# Editing a nanobody against a DUF2528 family protein

The target was a DUF2528 family protein from Gammaproteobacteria, possibly a single domain of it.

Target sequence: MEIITEQDAFFLVALSASEESSLIELRWEFEKWDHNSIEVTTIIESLIKDGTILLSEREGESFNDYSVNDSLAIAVTWSKSESWNTILFLTEAGDQRWKSEDWGITTMRAKHLMFSNKGSVTHVQ

The site combined an acidic stretch (Ser18, Glu19, Glu20, Ser21 and Glu25) with a strand surface bearing Arg58, Phe63, Asp65, Ile87, Phe89 and Leu90. Other target residues there included Trp84, Asp95 and Lys118. The binder was a 114-residue nanobody, numbered sequentially rather than by an antibody scheme.

Starting design: QVQLVESGGGLVQAGGSLRLSCAASGSISDFGGTGWYRQAPGKQRELVAAIGFRGRIFYADSVKGRFTLSRDNAKNTVYLQMNSLKPEDTAVYYCNVRSRGDYWGQGTQVTVSS

Backbone model:
Amino acid sequence: MEIITEQDAFFLVALSASEESSLIELRWEFEKWDHNSIEVTTIIESLIKDGTILLSEREGESFNDYSVNDSLAIAVTWSKSESWNTILFLTEAGDQRWKSEDWGITTMRAKHLMFSNKGSVTHVQ
Amino acid sequence: QVQLVESGGGLVQAGGSLRLSCAASGSISDFGGTGWYRQAPGKQRELVAAIGFRGRIFYADSVKGRFTLSRDNAKNTVYLQMNSLKPEDTAVYYCNVRSRGDYWGQGTQVTVSS
Repeated sequence: MEIITEQDAFFLVALSASEESSLIELRWEFEKWDHNSIEVTTIIESLIKDGTILLSEREGESFNDYSVNDSLAIAVTWSKSESWNTILFLTEAGDQRWKSEDWGITTMRAKHLMFSNKGSVTHVQ
Repeated sequence: QVQLVESGGGLVQAGGSLRLSCAASGSISDFGGTGWYRQAPGKQRELVAAIGFRGRIFYADSVKGRFTLSRDNAKNTVYLQMNSLKPEDTAVYYCNVRSRGDYWGQGTQVTVSS
């Protein structure tokens, strides 16, 4: 299992938010990587506190956005989450940050993190 | 299980248009974000356009203003309208659904002649 850096983890959380992933999908994303030396919860909290991401709750076809404080309280459960309905998303400021692509990793590294497990995708029979 | 069926690829002159479709069998409402990726000969795969679970739409800079992504939840179908096509858009285009394990289509060839 490949070891990732703290900067890789910042990118992976932001990537998950750009895709508006559920917390269970965020958990699965980090299960692909050796992150034992990284405080991922702290990274998620930092991105919430600096206004990059928030959490939202899906109810039918609509979404109810959580406050910063509620997002922080819920985010600590990420590593054991089974939720398909609690998602992370980029705020307006987070979207601008994402477009700048300044996460302290190379474009090649970013593509590796995005696609390493997808390069062997097989069609559903 | 989910199956993805891509259509709409083909050969087109520069400046022309194509519309790609990605239809899912099963319920797309249980799946996360959906996107179009492309891979040109000798190049790495790249994200072209995506729509998130909450409805955020993303376009790569190289296609912004020319391509339009839309989703029809009632038909479990995502569309990519490609206008003002350039030879640089020549690639195999893949549909992806990121939910419960990545689902990919087989790819559809888009060829833009000068």

All structures and all changes in binding were computed, and none was checked by experiment. Each trial edited the incumbent, the highest-ranked design up to then, and was compared with it.

## 1. Arg54Leu/Ser99Asn/Tyr103Phe

In the binder's CDR2, Arg54 formed a salt bridge with target Asp65, lay against Glu20, Phe63, Ile87 and Phe89, and hydrogen-bonded to Glu20 through its backbone. In CDR3, Ser99 grazed target Glu25 and Trp84, while Tyr103 had no consistent partner.

The variant was predicted to bind far worse and could not be placed reliably. Losing the salt bridge was a plausible cause, though the edits were not separated.

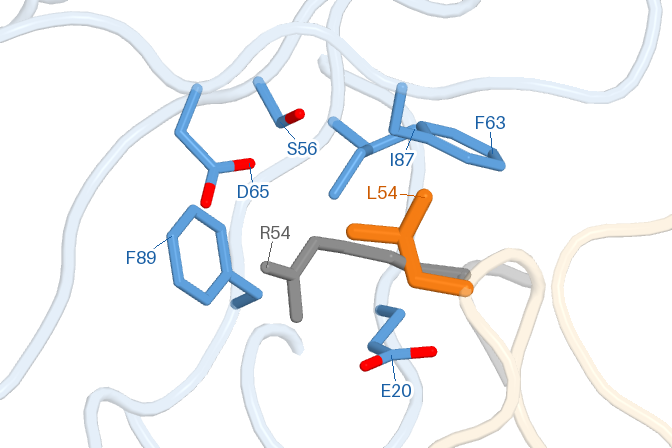
Arg54Leu overlaid near target Glu20, Phe63 and Asp65, with the old side chain gray, the new one orange and target residues blue. Throughout, dashed lines are the polar contacts of just the one model drawn; a bond that most other predictions lack is treated as absent in the text.

## 2. Arg54His

This edit changed only the arginine that reached across the target's hydrophobic strand surface to Asp65.

It ranked far lower, with no dependable binding mode. Histidine is shorter and mostly uncharged at neutral pH, so it probably could not replace that bridge.

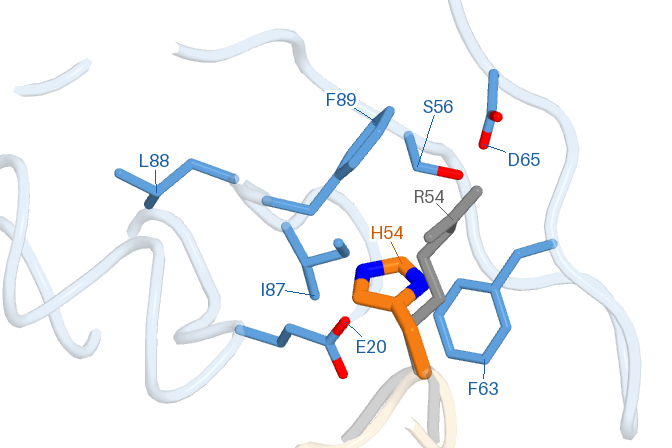
Arg54His overlaid near target Phe63, Asp65 and Phe89.

## 3. Gly32Leu

Binder Gly32, in CDR1, made only glancing contact with target Glu25.

Leucine was predicted to be highly damaging, and the complex became uncertain. The side chain may have crowded the interface, or the loop may have needed glycine's backbone freedom.

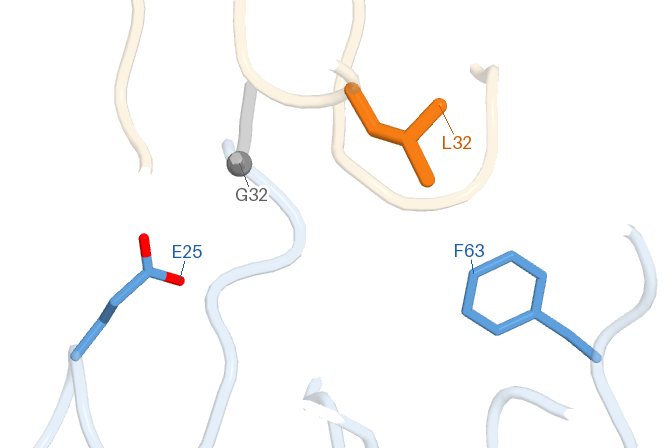
Gly32Leu overlaid near target Glu25 and Phe63.

## 4. Asp102Glu

Binder Asp102, in CDR3, rested against target Lys118 without forming a salt bridge.

The edit was predicted to be advantageous, and this design became the incumbent. Glu102 formed the bridge, presumably because its extra methylene brought the carboxylate within reach.

The nanobody also moved, which may have contributed. Its Arg98 gained hydrogen bonds to target Ser21 and the Glu19 backbone, gave up a bridge with Glu29, and left the like-charged Lys32. In the framework, Leu47 met target Phe115 and Gln3 left target Val124.

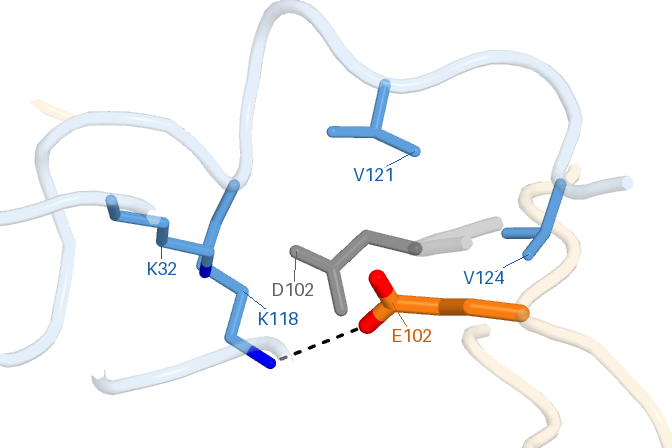
Asp102Glu beside target Lys118, Val121 and Val124.

## 5. Phe53Leu/Arg54Val/Arg56Asn

All three CDR2 residues hydrogen-bonded to target Glu20 through their backbones. Phe53 also leaned on target Trp84 and Ile87, and Arg54 paired with Asp65. Arg56 paired with target Asp95, bonded to the Ser18 backbone and lay along Ser18, Glu20 and Leu90.

By the model, this variant was much less likely to bind, and its position was unresolved. Removing two positive charges from an acidic site was a likely factor.

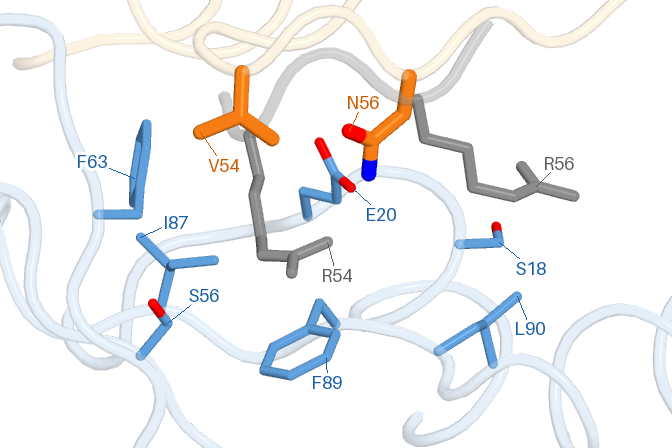
Arg54Val and Arg56Asn overlaid near target Ser18, Glu20, Phe63 and Leu90.

## 6. Phe53Ser

A small polar group replaced the binder ring that covered target Trp84 and Ile87.

The design ranked far below the incumbent and found no convincing placement. In this background, the ring's hydrophobic contact appeared to be needed.

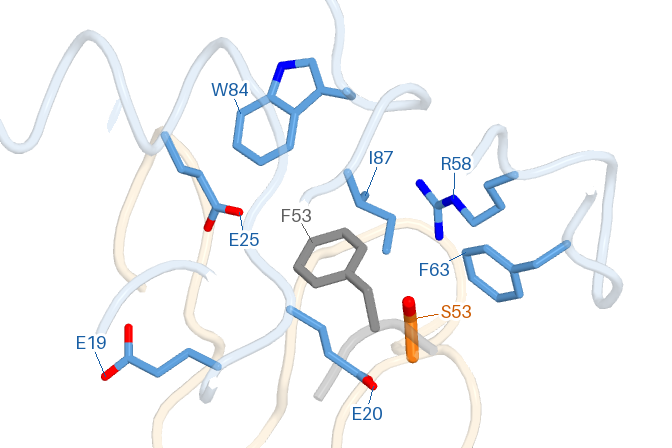
Phe53Ser overlaid near target Glu20, Trp84 and Ile87.

## 7. Asp30Tyr

Binder Asp30, in CDR1, had no lasting contact with the target.

Tyrosine was predicted to bind worse, even though it settled against target Arg58. Aromatic rings often pair well with arginine, so the contacts did not explain the decline.

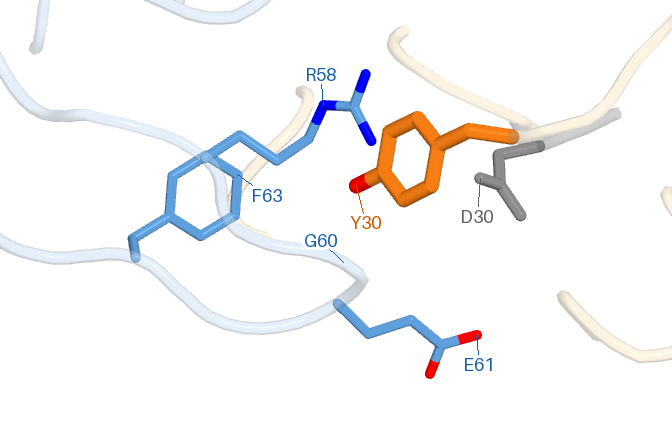
Asp30Tyr beside target Arg58, Glu61 and Phe63.

## 8. Phe53Leu/Gly55Ala/Arg100Leu

Binder Phe53 and Arg100 (CDR3) both touched target Trp84, with Phe53 also reaching Ile87. The backbones of Phe53 and Gly55 bonded to target Glu20.

The combination was predicted to be very damaging, leaving no trustworthy complex. It may have weakened the hold on Trp84 or strained the CDR2 turn, but no edit was isolated.

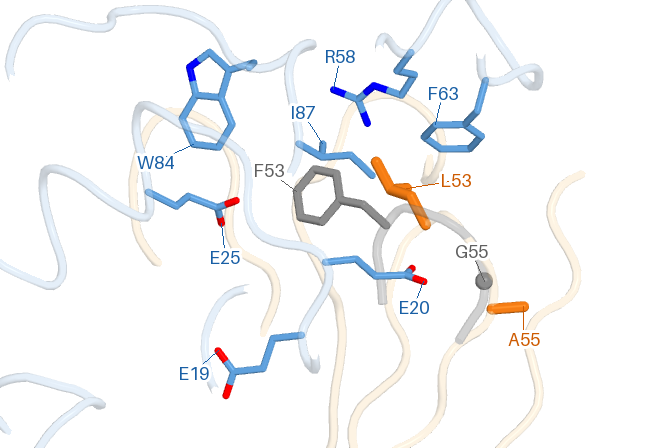
Phe53Leu and Gly55Ala near target Glu20, Trp84 and Ile87.

## 9. Arg56Lys

This edit kept the charge of a binder residue that bridged to target Asp95 and contacted Ser18, Glu20 and Leu90.

Binding was predicted to be far weaker. Lys56 retained only the Asp95 bridge, and neighbouring Gly55 lost its bond to target Glu20. Charge alone seemed insufficient: arginine's flat guanidinium group can donate hydrogen bonds in several directions and probably steadied the loop.

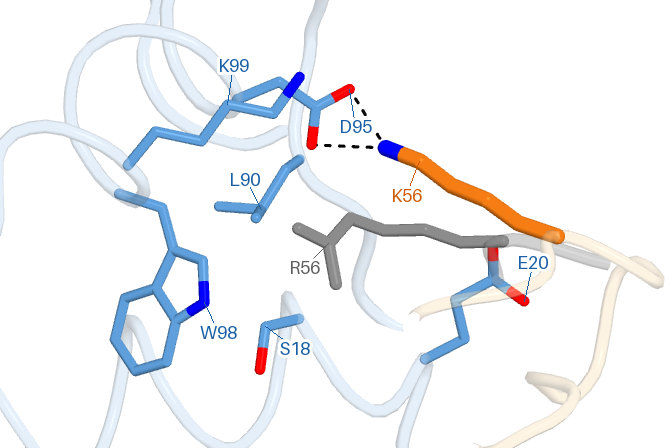
Arg56Lys beside target Ser18, Glu20, Leu90 and Asp95.

## 10. Arg54Gly

Glycine removed the whole binder side chain that spanned target Phe63, Ile87 and Phe89 and paired with Asp65.

The variant ranked much lower, and its docking was uncertain. A backbone able to bond to target Glu20 was apparently not enough without the side chain.

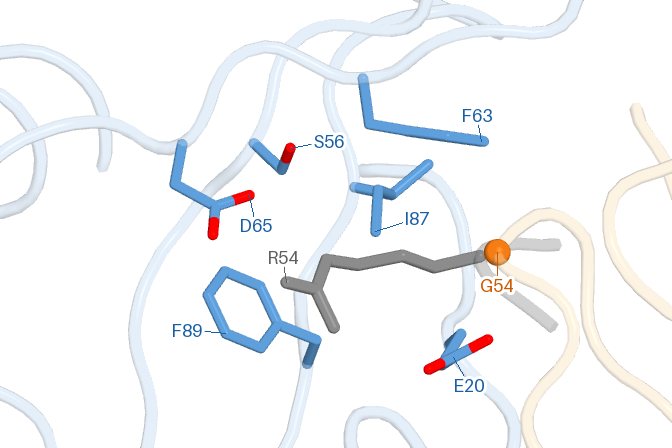
Arg54Gly overlaid near target Glu20, Phe63 and Asp65.

## 11. Arg54Val

Valine offered a short, branched hydrocarbon where the binder's arginine had met the target's nonpolar patch and Asp65.

It was predicted to bind far worse, with no settled orientation. Like histidine and glycine, it lacked the reach and charge that this position seemed to require.

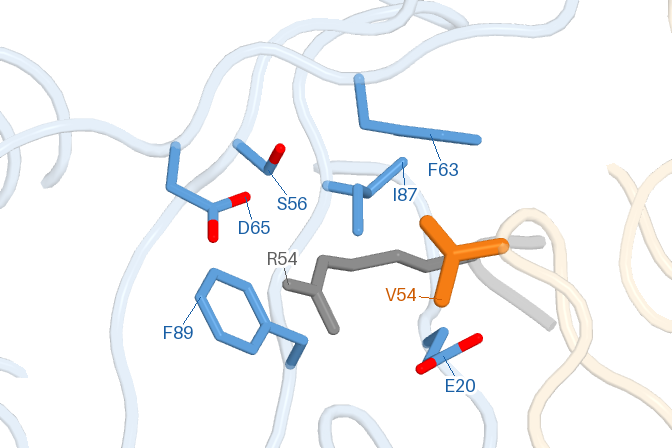
Arg54Val overlaid near target Asp65, Ile87 and Phe89.

## 12. Gly52Asn

Binder Gly52, in CDR2, brushed target Glu19 and Glu20.

Asparagine made binding far less likely, by the model, and no reliable arrangement emerged. There was probably little room for a side chain where the loop closed around Glu20.

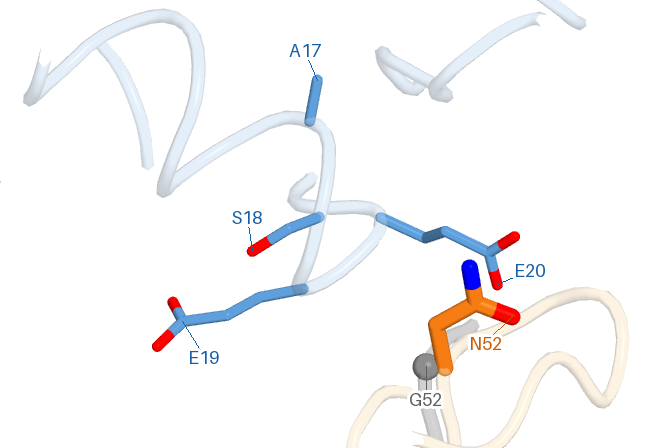
Gly52Asn overlaid near target Ser18, Glu19 and Glu20.

## 13. Arg98Lys/Arg100Lys/Gly101Phe

In CDR3, Arg98 bridged to target Glu25, lay against Glu19, and bonded to Ser21 and the Glu19 backbone. Arg100 rested on target Trp84, which Gly101 only skimmed.

The triple edit ranked far lower and gave no clear complex. Although charge was conserved, the lost guanidinium groups or the added bulk could have been responsible.

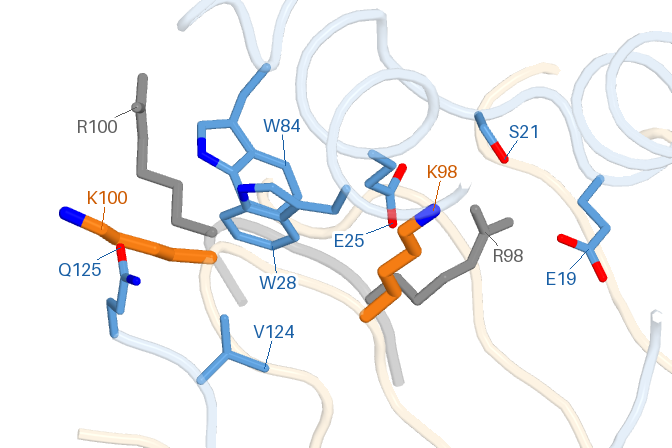
Arg98Lys and Arg100Lys overlaid near target Glu19, Ser21, Glu25 and Trp84.

## 14. Phe53Asn

An amide took the place of the binder ring lying against target Trp84 and Ile87.

This design was predicted to bind much more weakly. Asn53 kept the backbone bond to target Glu20 and added a bond to that residue's own backbone, but the hydrophobic contacts vanished. The nanobody shifted, and its Arg56 no longer lay against target Ser18 and Leu90. The extra hydrogen bond apparently did not cover these losses.

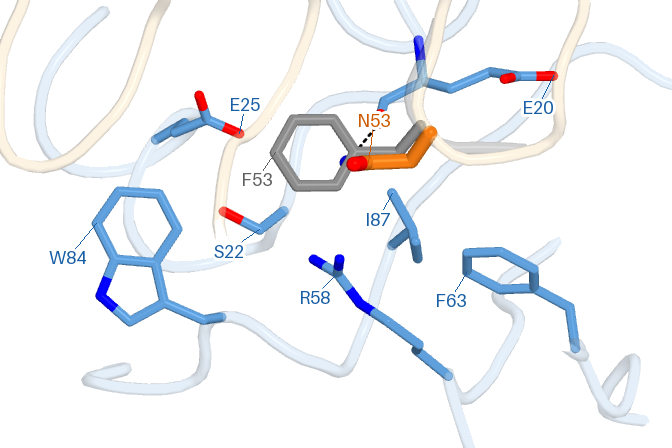
Phe53Asn beside target Glu20, Trp84 and Ile87.

## 15. Arg54Met/Phe58Tyr/Gly101Lys

Binder Arg54 linked the target's hydrophobic patch to Asp65. Phe58, in CDR2, had no regular partner, and Gly101 lightly touched target Trp84.

The set was predicted to be strongly damaging, and the binding mode was left undefined. Methionine is long but uncharged, so the result fitted a need for the Asp65 bridge, though the other edits may have contributed.

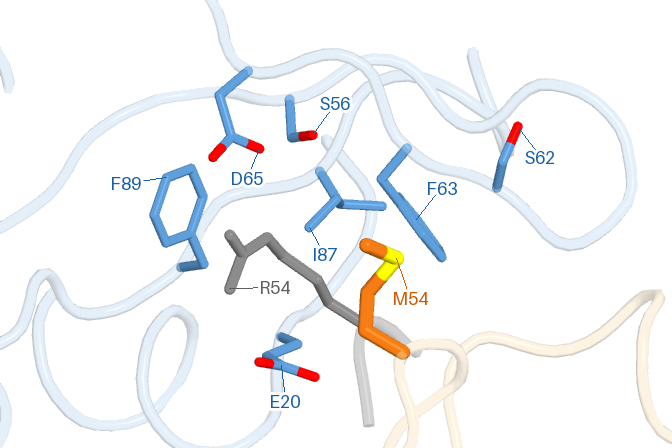
Arg54Met overlaid near target Phe63, Asp65 and Phe89.

## 16. Gly101Tyr

This edit put a large ring on the CDR3 glycine at the edge of target Trp84.

The design fell far below the incumbent in rank and could not be positioned with confidence. Every variant with a side chain here had fared similarly, suggesting limited space or a need for flexibility, although only tyrosine was tested alone.

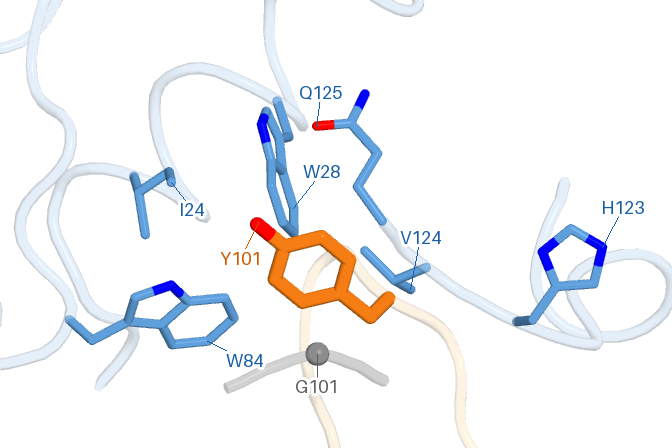
Gly101Tyr overlaid near target Trp28, Trp84 and Val124.

## 17. Asp30Tyr/Gly33Tyr/Phe53Ser

Neither Asp30 nor Gly33, both in CDR1, held a steady contact. Binder Phe53 lay on target Trp84 and Ile87 and bonded to Glu20 through its backbone.

Together the edits were predicted to bind better, and all three passed into the new incumbent. Tyr30 contacted target Arg58 and Trp84, and Tyr33 contacted Glu19. Ser53 kept the Glu20 bond and added one to Glu20's backbone. Binder Arg98 lost its Glu25 bridge and its hydrogen bonds to Ser21 and Glu19.

Asp30Tyr and Phe53Ser had each ranked lower alone, so their effects depended on context. The tyrosines may have replaced the aromatic surface lost at position 53, while serine made room for them. Gly33Tyr was never tested alone and could not be given the credit.

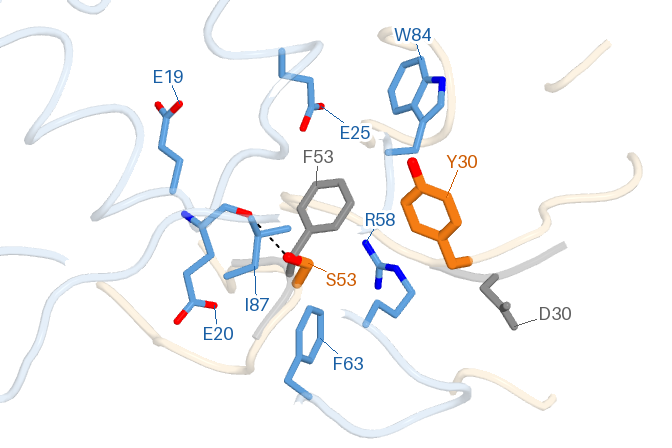
Phe53Ser and Asp30Tyr beside target Glu20, Arg58, Trp84 and Ile87.

## 18. Ser99His

Binder Ser99, in CDR3, had no persistent contact with the target in the incumbent.

Histidine ranked higher and was carried forward. It found no persistent partner either, and binder Tyr30 lost its contact with target Trp84. The contacts did not account for the gain, though an effect on loop shape was possible.

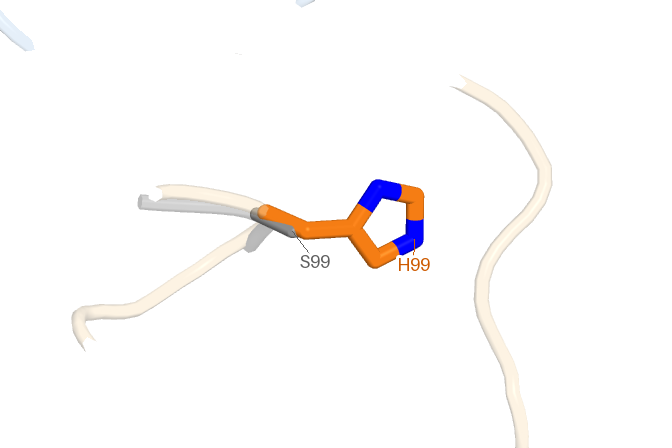
Ser99His, with no target residue close enough to be drawn.

## The final design

The best design overall carried Asp30Tyr/Gly33Tyr/Phe53Ser/Ser99His/Asp102Glu. It was predicted to bind far better than the starting design, with a confidently modelled interface.

Final sequence: QVQLVESGGGLVQAGGSLRLSCAASGSISYFGYTGWYRQAPGKQRELVAAIGSRGRIFYADSVKGRFTLSRDNAKNTVYLQMNSLKPEDTAVYYCNVRHRGEYWGQGTQVTVSS

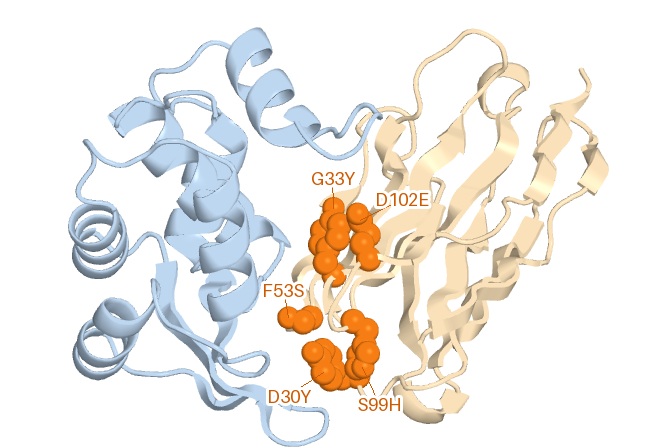
The final complex, with the target pale blue, the binder pale orange and side chains that differ from the start shown as orange spheres.

## What this target wants from a binder

Above all, the predictions favored a CDR2 whose backbone gripped target Glu20 at binder positions 53 to 56, secured by two arginines. Arg54 crossed target Phe63, Ile87 and Phe89 to reach Asp65. Arg56 joined target Ser18, Leu90 and Asp95, and even lysine was a poor substitute.

Around that core, they favored aromatic contact: either binder Phe53 on target Trp84 and Ile87 or, better, Ser53 together with Tyr30 on target Arg58 and Tyr33 on target Glu19. In CDR3, the final design kept Arg98 paired with target Glu19, despite nearby Lys118, and Arg100 against Trp84, though neither arginine was tested alone. His99 was preferred for unclear reasons. Glutamate was preferred to aspartate at binder position 102, but its bridge to target Lys118 was not among the final contacts.

The predictions disfavored replacing either CDR2 arginine, enlarging binder Gly32, Gly52 or Gly101, and putting a small polar residue at position 53 without the accompanying CDR1 tyrosines.